# Mutational analysis of a minibinder against a DUF4365 domain-containing protein

The target was a DUF4365 domain-containing protein from Lachnospiraceae.

Target sequence: MAKTEETLIIEDVLYQNLFGSNPCLAREYGTKEVTVTLLKEKKVKEIVDFLSYNAKKDEFRCYEIKVSMADFKSKAAKTWIGNYNYLVIPRELYLKQSLYEWKEQIPYYVGIIVVNVERRSKWVAKRPAPMEVSAGMKFMLRQSLIRTLFYQNDKLKKNSAAKIEQICQETEK

Starting binder sequence: NSPQEDKEMMWMNLEAKTAKKVKDPKKRLKTLKKYLDIIEDFAPDIEQVENDEQFKKLKKEYLKKLRKAVQ

Predicted structure:
């Protein structure tokens, strides 16, 4: 299923947040759609919508993006397994219910980030509570993040090469 | 109380006051959007605050604008 333009903009807002005020220097490393393996009663693969890593503090941030109430209320996996965890929603969705109602429907430790898609801006409507993350889980998260970053970079390189080749073939006529 | 706890309480108070003062659901939404516009204008400045004095000054200005918008 194709992503909505709204979701793509929210992902870009989260990506830009990795850099803070200096666009040339990332404060955290992260990307979208990070597949993680969780060990519950059995191994389960889940997708973290956006995962970031602060190498200085050895801390992970997990973000779950919801763009409609139907999306929010769906049985989709909740992958709030980081040191800080957020629900990320556009302002129009945030306004569909009160902050009290939002708080009742998410774990106490999950924060809320509200995104203005038109302005490409964000603000924290509810601060997350810090969570302890085991050394084993951190090891898995680092590996998952590195693997996902490598895959995405490789895919970009292959797509760029294919597009250049297509353009060259069309112009040779 | 931390600055974030104050901000959450303020928003919840704005929601409650708007629900009491404005009965038309469409007008309530328009009023809350106006409050969000103000919050969004100050959010980047608040994130760039380097010390407690800058924070207190920005919070004071922010609260003043919200209070005016509520009236």
């Amino acid at each position: 299923m194709a992503k909505t333009e709204e979701t793509l903009i929210i992902e870009d807002v989260l990506y830009q947040n990795l850099f803070g005020s200096n666009p040339c220097l990332a404060r955290e490393y992260g990307t979208k759609e990070v597949t993680v393996t969780l060990l519950k009663e059995k191994k389960v693969k889940e997708i973290v919508d956006f995962l970031s890593y602060n190498a200085k503090k050895d801390e992970f941030r997990c973000y779950e993006i919801k763009v409609s109430m139907a999306d929010f209320k769906s049985k989709a996996a909740k992958t709030w397994i980081g040191n800080y965890n957020y629900l990320v929603i556009p302002r129009e969705l945030y306004l569909k219910q009160s902050l009290y109602e939002w708080k009742e429907q998410i774990p106490y430790y999950v924060g809320i980030i509200v995104v203005n898609v038109e302005r490409r801006s964000k603000w924290v409507a509810k601060r997350p509570a810090p969570m302890e993350v085991s050394a084993g889980m951190k090891f898995m998260l680092r590996q998952s993040l590195i693997r996902t970053l490598f895959y995405q970079n490789d895919k970009l390189k292959k797509n760029s090469a294919a597009k250049i080749e297509q353009i060259c073939q069309e112009t040779e006529k | 109380n931390s600055p974030q706890e104050d901000k959450e309480m303020m928003w919840m108070n704005l929601e409650a006051k708007t629900a009491k003062k404005v009965k038309d659901p469409k007008k309530r939404l328009k009023t809350l959007k106006k409050y969000l516009d103000i919050i969004e204008d100050f959010a980047p400045d608040i994130e760039q605050v380097e010390n407690d004095e800058q924070f207190k000054k920005l919070k004071k200005e922010y609260l003043k604008k919200l209070r005016k918008a509520v009236q």

All structures, and every gain, loss or lack of change described here, were estimated by computation rather than measured.

## Leucine 29 to tyrosine and aspartate 41 to glutamate

The modelled interface deteriorated with these two binder mutations. Tyr29 kept the leucine's contact with target Leu95 and added a hydrogen bond to target Glu92. However, the longer Glu41 lost the aspartate's salt bridge to target Arg119, and binder Glu40 lost its own, which may have outweighed the gain.

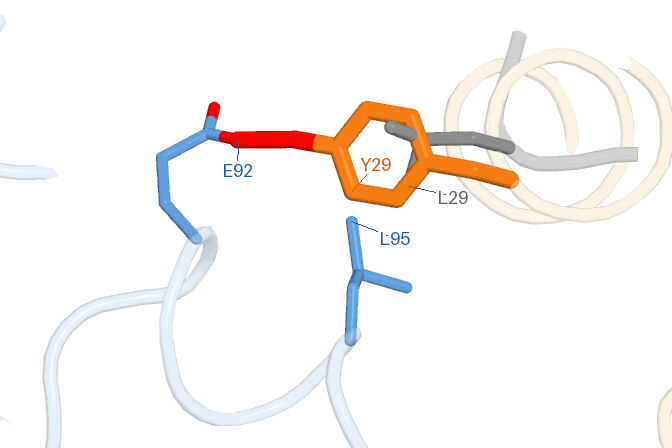
Leucine 29 to tyrosine near target Glu92 and Leu95, with the old side chain gray, the new one orange and target residues blue. Here and below, any dashes link polar atoms that lie close in one sampled model; only those that persist from model to model count as bonds in the text.

## Glutamate 15 to histidine and leucine 29 to aspartate

By the model, this variant was far less likely to bind. His15, in the first helix, still lay against target Ser98, but its hydrogen bond went to the backbone of Gln97 instead of Leu99. Asp29, in the second helix, gave up target Leu95, plausibly because a short, charged side chain is a poor partner for leucine.

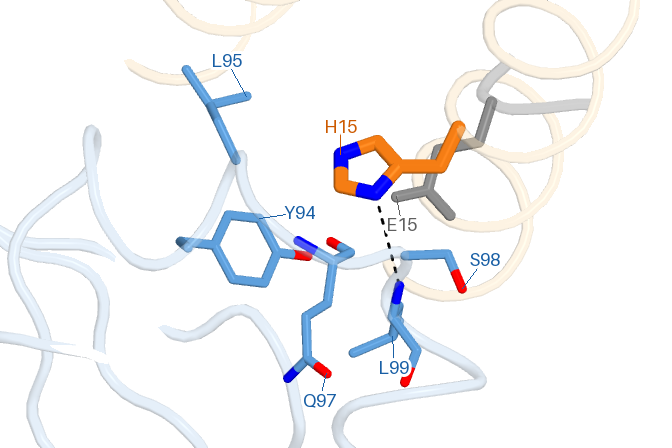
Glutamate 15 to histidine, with target Gln97, Ser98 and Leu99.

## Tryptophan 11 to tyrosine and aspartate 41 to tyrosine

These mutations were expected to hurt greatly, and the binder could not be placed reliably. Trp11 had hydrogen-bonded to target Tyr94 and covered Tyr94, Leu95 and Leu99, while Asp41 had paired with target Arg119. Tyrosine offers less ring surface than the former and lacks the charge of the latter, so either change could have been responsible.

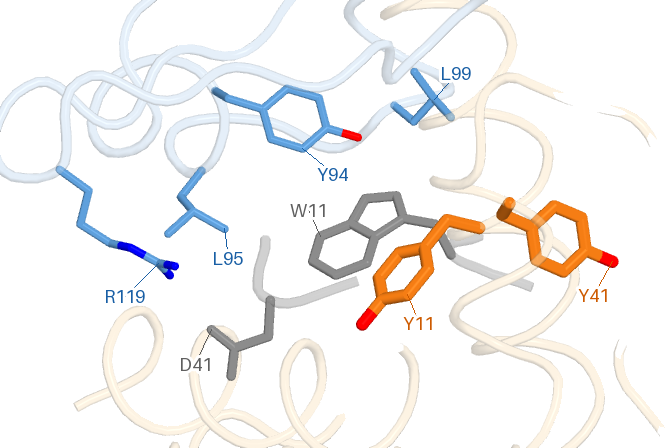
Tryptophan 11 to tyrosine and aspartate 41 to tyrosine, overlaid on the earlier pose, with target Tyr94, Leu95, Leu99 and Arg119.

## Lysine 7 to tyrosine, aspartate 37 to glutamate and glutamate 40 to leucine

The variant was far inferior by the score, with no dependable binding arrangement. Lys7 had hydrogen-bonded to the backbone of target Val124, and Asp37 had paired with target Arg91. Glu40 had bridged target Arg91 and Arg119 and hydrogen-bonded to Asn116. Leucine can form none of these polar bonds, making it a likely, though not isolated, cause.

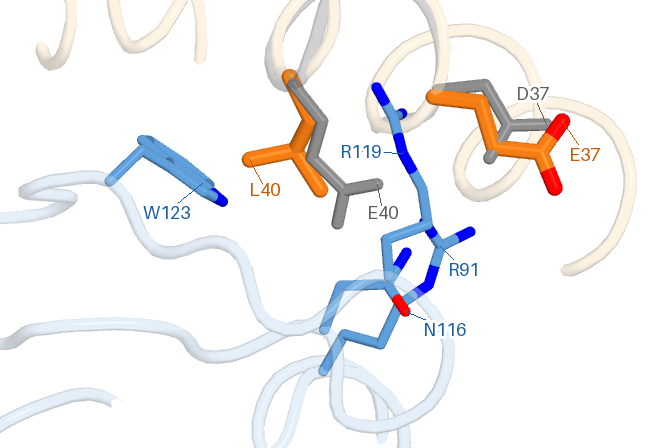
Glutamate 40 to leucine and aspartate 37 to glutamate, overlaid on the earlier pose, with target Arg91, Asn116 and Arg119.

## Lysine 33 to glutamate and alanine 43 to glutamine

This pair made binding less likely in the model. Position 33 retained its backbone hydrogen bond to target Arg91 but stopped touching Leu95. Ala43 had only grazed target Lys122 and Trp123, whereas Gln43 rested on Trp123. The extra contact brought no net benefit, and the starting sequence remained the working design.

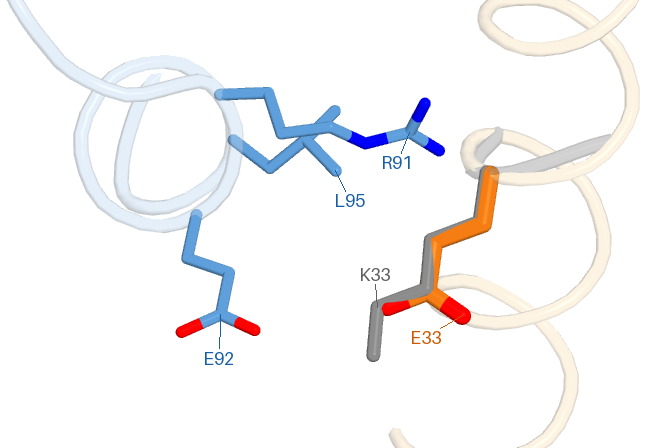
Lysine 33 to glutamate, with target Arg91, Glu92 and Leu95.

## Lysine 17 to methionine, lysine 33 to glutamate and proline 44 to alanine

The modelled interface improved, and all three mutations entered the working design. Glu33 behaved as before, and neither position 17 nor 44 held a steady target contact. Binder Glu5 gained a salt bridge to target Arg127, while binder Lys7 lost its bond to Val124 and binder Glu47 its bridge to Lys122. The contacts do not clearly explain the gain, although replacing proline with alanine may have steadied the second helix.

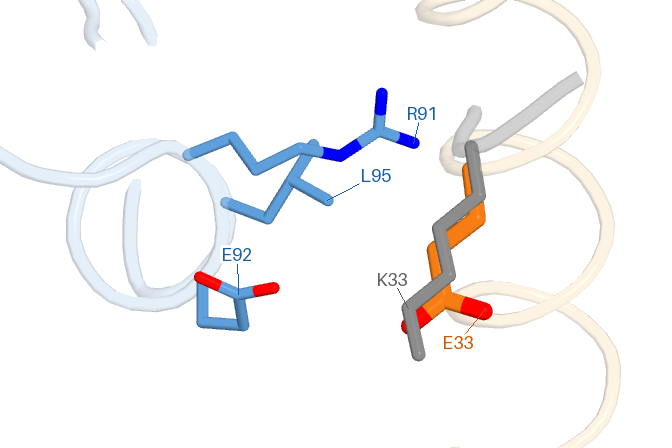
Lysine 33 to glutamate in this variant, beside target Arg91, Glu92 and Leu95.

## Serine 2 to tryptophan and isoleucine 39 to phenylalanine

Binding became much less likely by the model, which found no convincing placement. Ser2, in the terminal loop, had only brushed target Arg127, and Ile39 had lain against target Trp123. Either large ring may have been too bulky for its position.

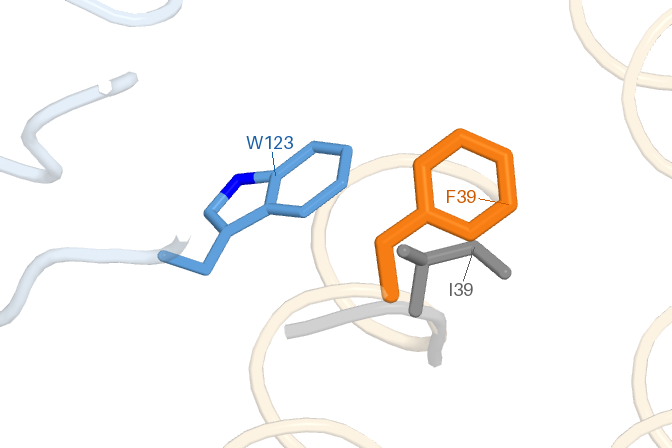
Isoleucine 39 to phenylalanine, overlaid on the earlier pose, with target Trp123.

## Glutamine 4 to phenylalanine, leucine 32 to glycine and leucine 36 to tyrosine

A large deterioration followed, leaving the modelled complex uncertain. Gln4 had hydrogen-bonded to the backbone of target Val124, which a phenylalanine side chain cannot do. Leu32 had touched target Leu95, and glycine both removes that surface and tends to destabilize helices. Leu36 had sat among target Arg91, Tyr94, Leu95 and Trp123, where tyrosine may have fitted poorly.

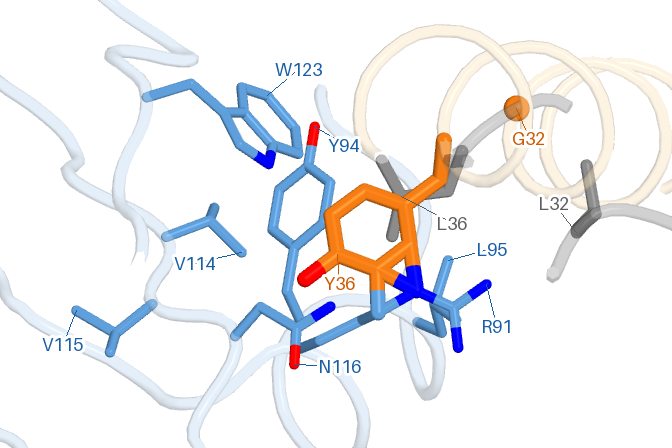
Leucine 36 to tyrosine and leucine 32 to glycine, with target Arg91, Tyr94, Leu95 and Trp123.

## Leucine 29 to phenylalanine, leucine 32 to alanine and glutamate 33 to arginine

By the score, this combination was much inferior, and its position on the target was unresolved. Both leucines had contacted target Leu95, so the mutations probably reshaped the hydrophobic surface facing it. Arg33 also put a positive charge where the binder backbone had bonded to target Arg91.

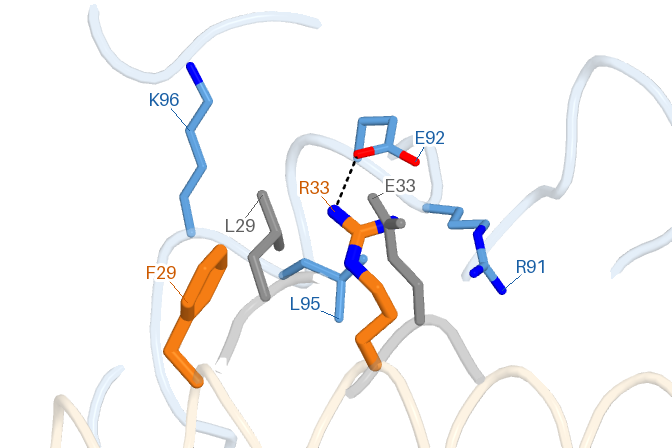
Glutamate 33 to arginine and leucine 29 to phenylalanine, with target Arg91, Glu92, Leu95 and Lys96.

## Lysine 7 to alanine, methionine 17 to lysine and leucine 36 to alanine

The expected harm was severe, and no trustworthy complex emerged. Lys7 now scarcely reached target Val124, and Met17 had no stable contact. Suspicion therefore fell mainly on position 36, where alanine would leave a gap between target Arg91, Tyr94, Leu95 and Trp123.

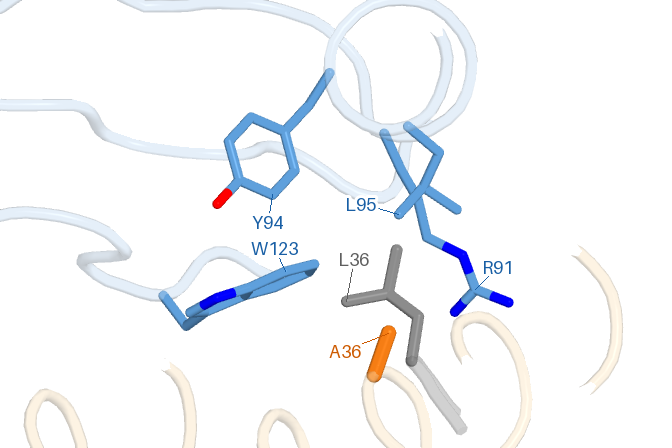
Leucine 36 to alanine, with target Arg91, Tyr94, Leu95 and Trp123.

## Serine 2 to tryptophan, glutamine 4 to arginine and glutamate 5 to tryptophan

The modelled interface deteriorated sharply. None of the new side chains engaged the target steadily. Gln4's hydrogen bond to the backbone of target Val124 disappeared, as did Glu5's salt bridge to target Arg127. Removing an acid and adding a base probably made this end of the binder unsuited to that arginine.

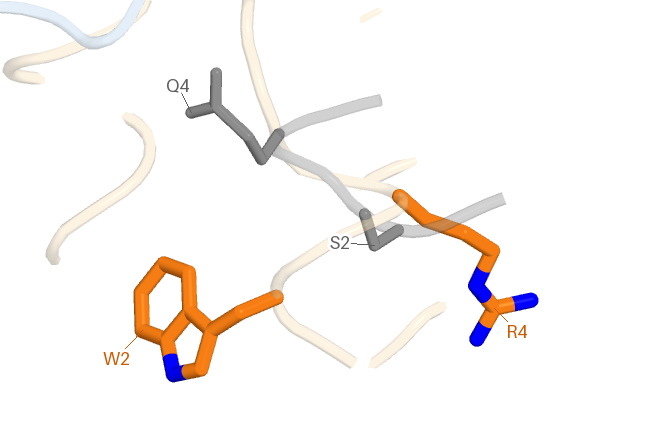
Glutamine 4 to arginine and serine 2 to tryptophan, with the old binder overlaid on the new pose and no target residue near enough to draw.

## Glutamine 4 to lysine, lysine 7 to leucine and leucine 36 to tyrosine

This variant was much less likely to bind, by the model. Leu7 reached target Trp123, and Tyr36 kept the leucine's partners while adding target Val114 and a hydrogen bond to Trp123. However, Lys4 lost the glutamine's hold on target Val124 and Arg127, and binder Glu33 lost its backbone bond to Arg91. The bulkier tyrosine may have disturbed the fit despite its added contacts.

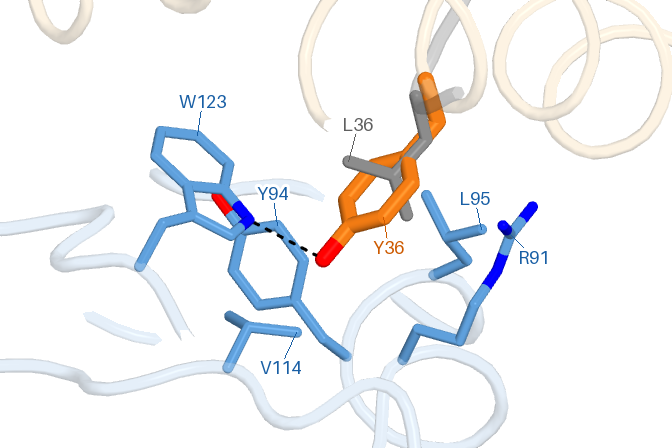
Leucine 36 to tyrosine, with target Arg91, Tyr94, Leu95, Val114 and Trp123.

## Leucine 32 to isoleucine and alanine 43 to tyrosine

These changes were expected to hurt considerably, and the binder's placement became unreliable. Leu32 had met target Leu95, and isoleucine, branched nearer the backbone, suits helices less well. Ala43 had lain just at the edge of target Trp123, where a tyrosine ring may have lacked room.

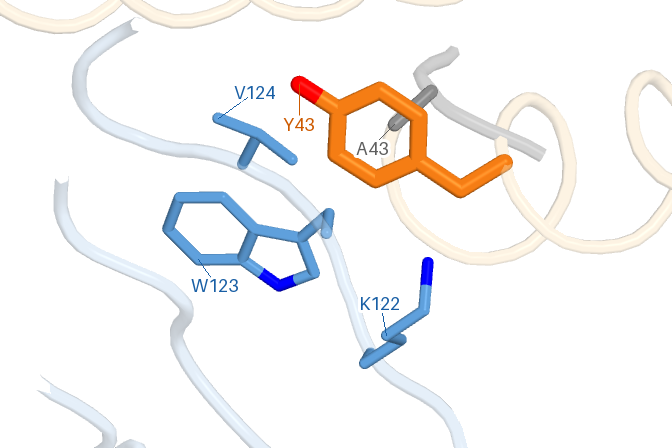
Alanine 43 to tyrosine, with target Lys122, Trp123 and Val124.

## Glutamate 8 to tyrosine and leucine 36 to glutamine

The result was far inferior by the score and lacked a credible docked structure. Glu8 had paired with target Lys103, touched Lys126 and hydrogen-bonded to the backbone of Arg127. Tyrosine removed the charge suited to these basic surroundings, while Gln36 put a polar amide against target Tyr94, Leu95 and Trp123. Either could have been costly.

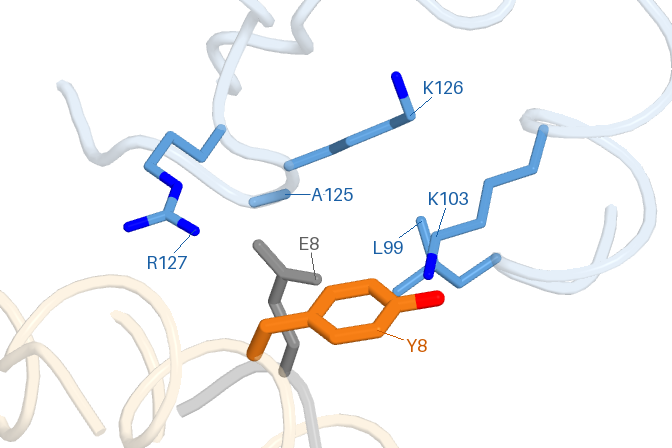
Glutamate 8 to tyrosine, overlaid on the earlier pose, with target Lys103, Lys126 and Arg127.

## Methionine 12 to valine, leucine 36 to valine and glutamate 40 to glutamine

The model judged binding far less likely and settled on no clear arrangement. The valines shortened side chains that had reached target Leu99 (from Met12) and the patch around Trp123 (from Leu36). Gln40 preserved the glutamate's shape but not its charge, ruling out salt bridges to target Arg91 and Arg119.

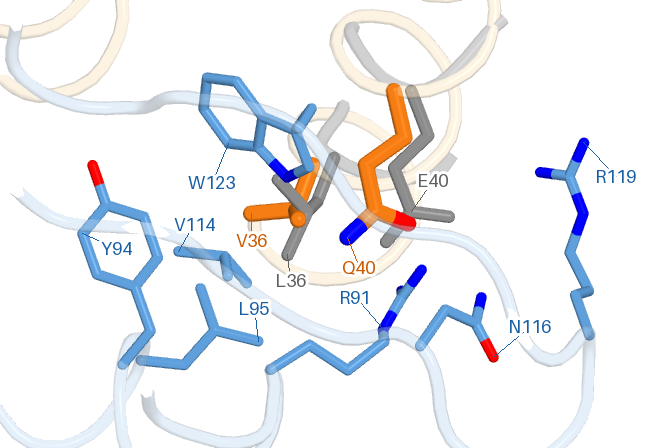
Glutamate 40 to glutamine and leucine 36 to valine, overlaid on the earlier pose, with target Arg91, Leu95, Arg119 and Trp123.

## Lysine 7 to leucine and valine 70 to proline

This variant was superior by the score and became the working design. Where lysine had hardly touched target Val124, Leu7 lay against Trp123. Binder Trp11 also reached Trp123, and binder Glu8 exchanged its salt bridge with Lys103 for one with Arg127, although binder Trp11 and Met12 left Leu99. Position 70, in the terminal loop, made no lasting contact before or after. Better hydrophobic cover of Trp123 was thus the likelier explanation, even though Leu7 had not rescued the earlier variant carrying Lys4 and Tyr36.

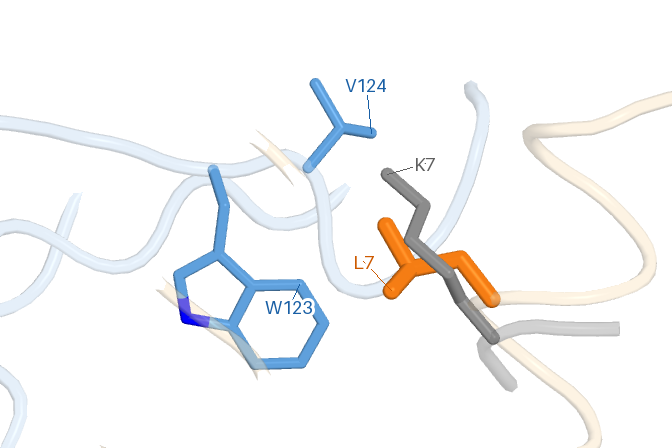
Lysine 7 to leucine, with target Trp123 and Val124.

## Glutamate 5 to glutamine, alanine 44 to proline and arginine 67 to lysine

The modelled interface deteriorated. Gln5 still touched target Arg127 but could not form a salt bridge, and binder Glu8 switched its bridge from Arg127 back to Lys103. Binder Trp11 and Met12 regained target Leu99. Positions 44 and 67 had no steady contacts, so the weaker pairing with Arg127, or proline's return to the helix, may explain the decline.

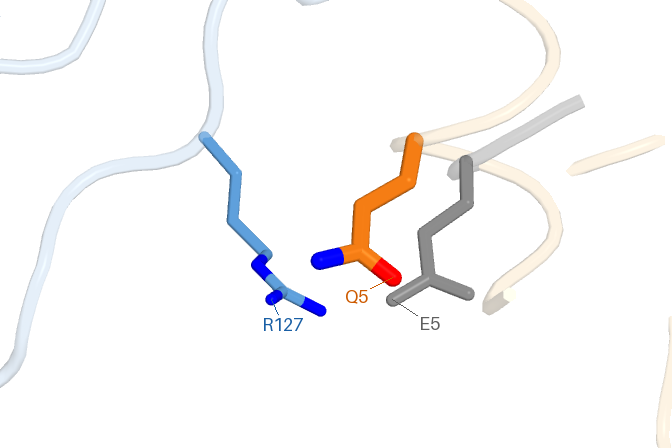
Glutamate 5 to glutamine, with target Arg127.

## Glutamate 8 to aspartate and leucine 36 to isoleucine

Though chemically conservative, these mutations were expected to hurt badly. The shorter Asp8 lost the glutamate's contacts with target Ala125, Lys126 and Arg127, and Ile36 kept target Arg91 and Trp123 but lost Leu95. The binder shifted, and its Gln4 came away from Val124 and Arg127. Side-chain length and branching appeared to matter even with charge and hydrophobicity preserved.

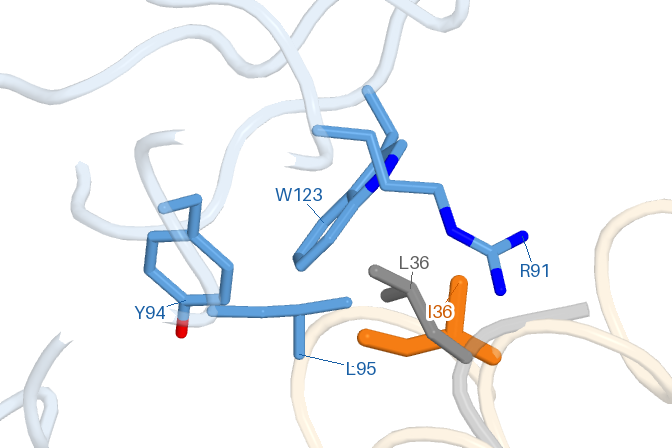
Leucine 36 to isoleucine, with target Arg91, Tyr94, Leu95 and Trp123.

## The final design and the target's preferences

The best design combined lysine 7 to leucine, lysine 17 to methionine, lysine 33 to glutamate, proline 44 to alanine and valine 70 to proline. It was far superior to the start by the score, and its interface was predicted with confidence.

Final binder sequence: NSPQEDLEMMWMNLEAMTAKKVKDPKKRLKTLEKYLDIIEDFAADIEQVENDEQFKKLKKEYLKKLRKAPQ

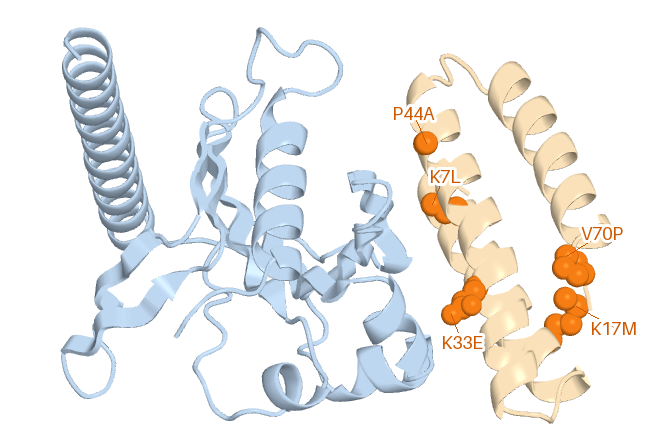
The final complex, with the target pale blue, the binder pale orange and side chains differing from the start as orange spheres.

The predictions favored a hydrophobic center over target Tyr94, Leu95 and Trp123, supplied by binder Leu7, Trp11, Leu29, Leu36 and Ile39. Every variant that replaced Leu36 fared far worse, although other mutations always accompanied the change.

Around this center, they favored acidic binder side chains facing the target's arginines: Glu5 and Glu8 at Arg127, Asp37 and Glu40 at Arg91, and Glu40 and Asp41 at Arg119. Binder Gln4 and Glu15 added hydrogen bonds to the target backbone at Val124 and Leu99. Alanine at position 44 accompanied the better designs, possibly by supporting the helix.

On these predictions, a designer should avoid neutralizing those acids or changing their length, placing basic residues at position 4, and shrinking or making polar the hydrophobic center. Added bulk at positions 36, 39 and 43 also warrants caution, since extra contacts did not by themselves make a better design.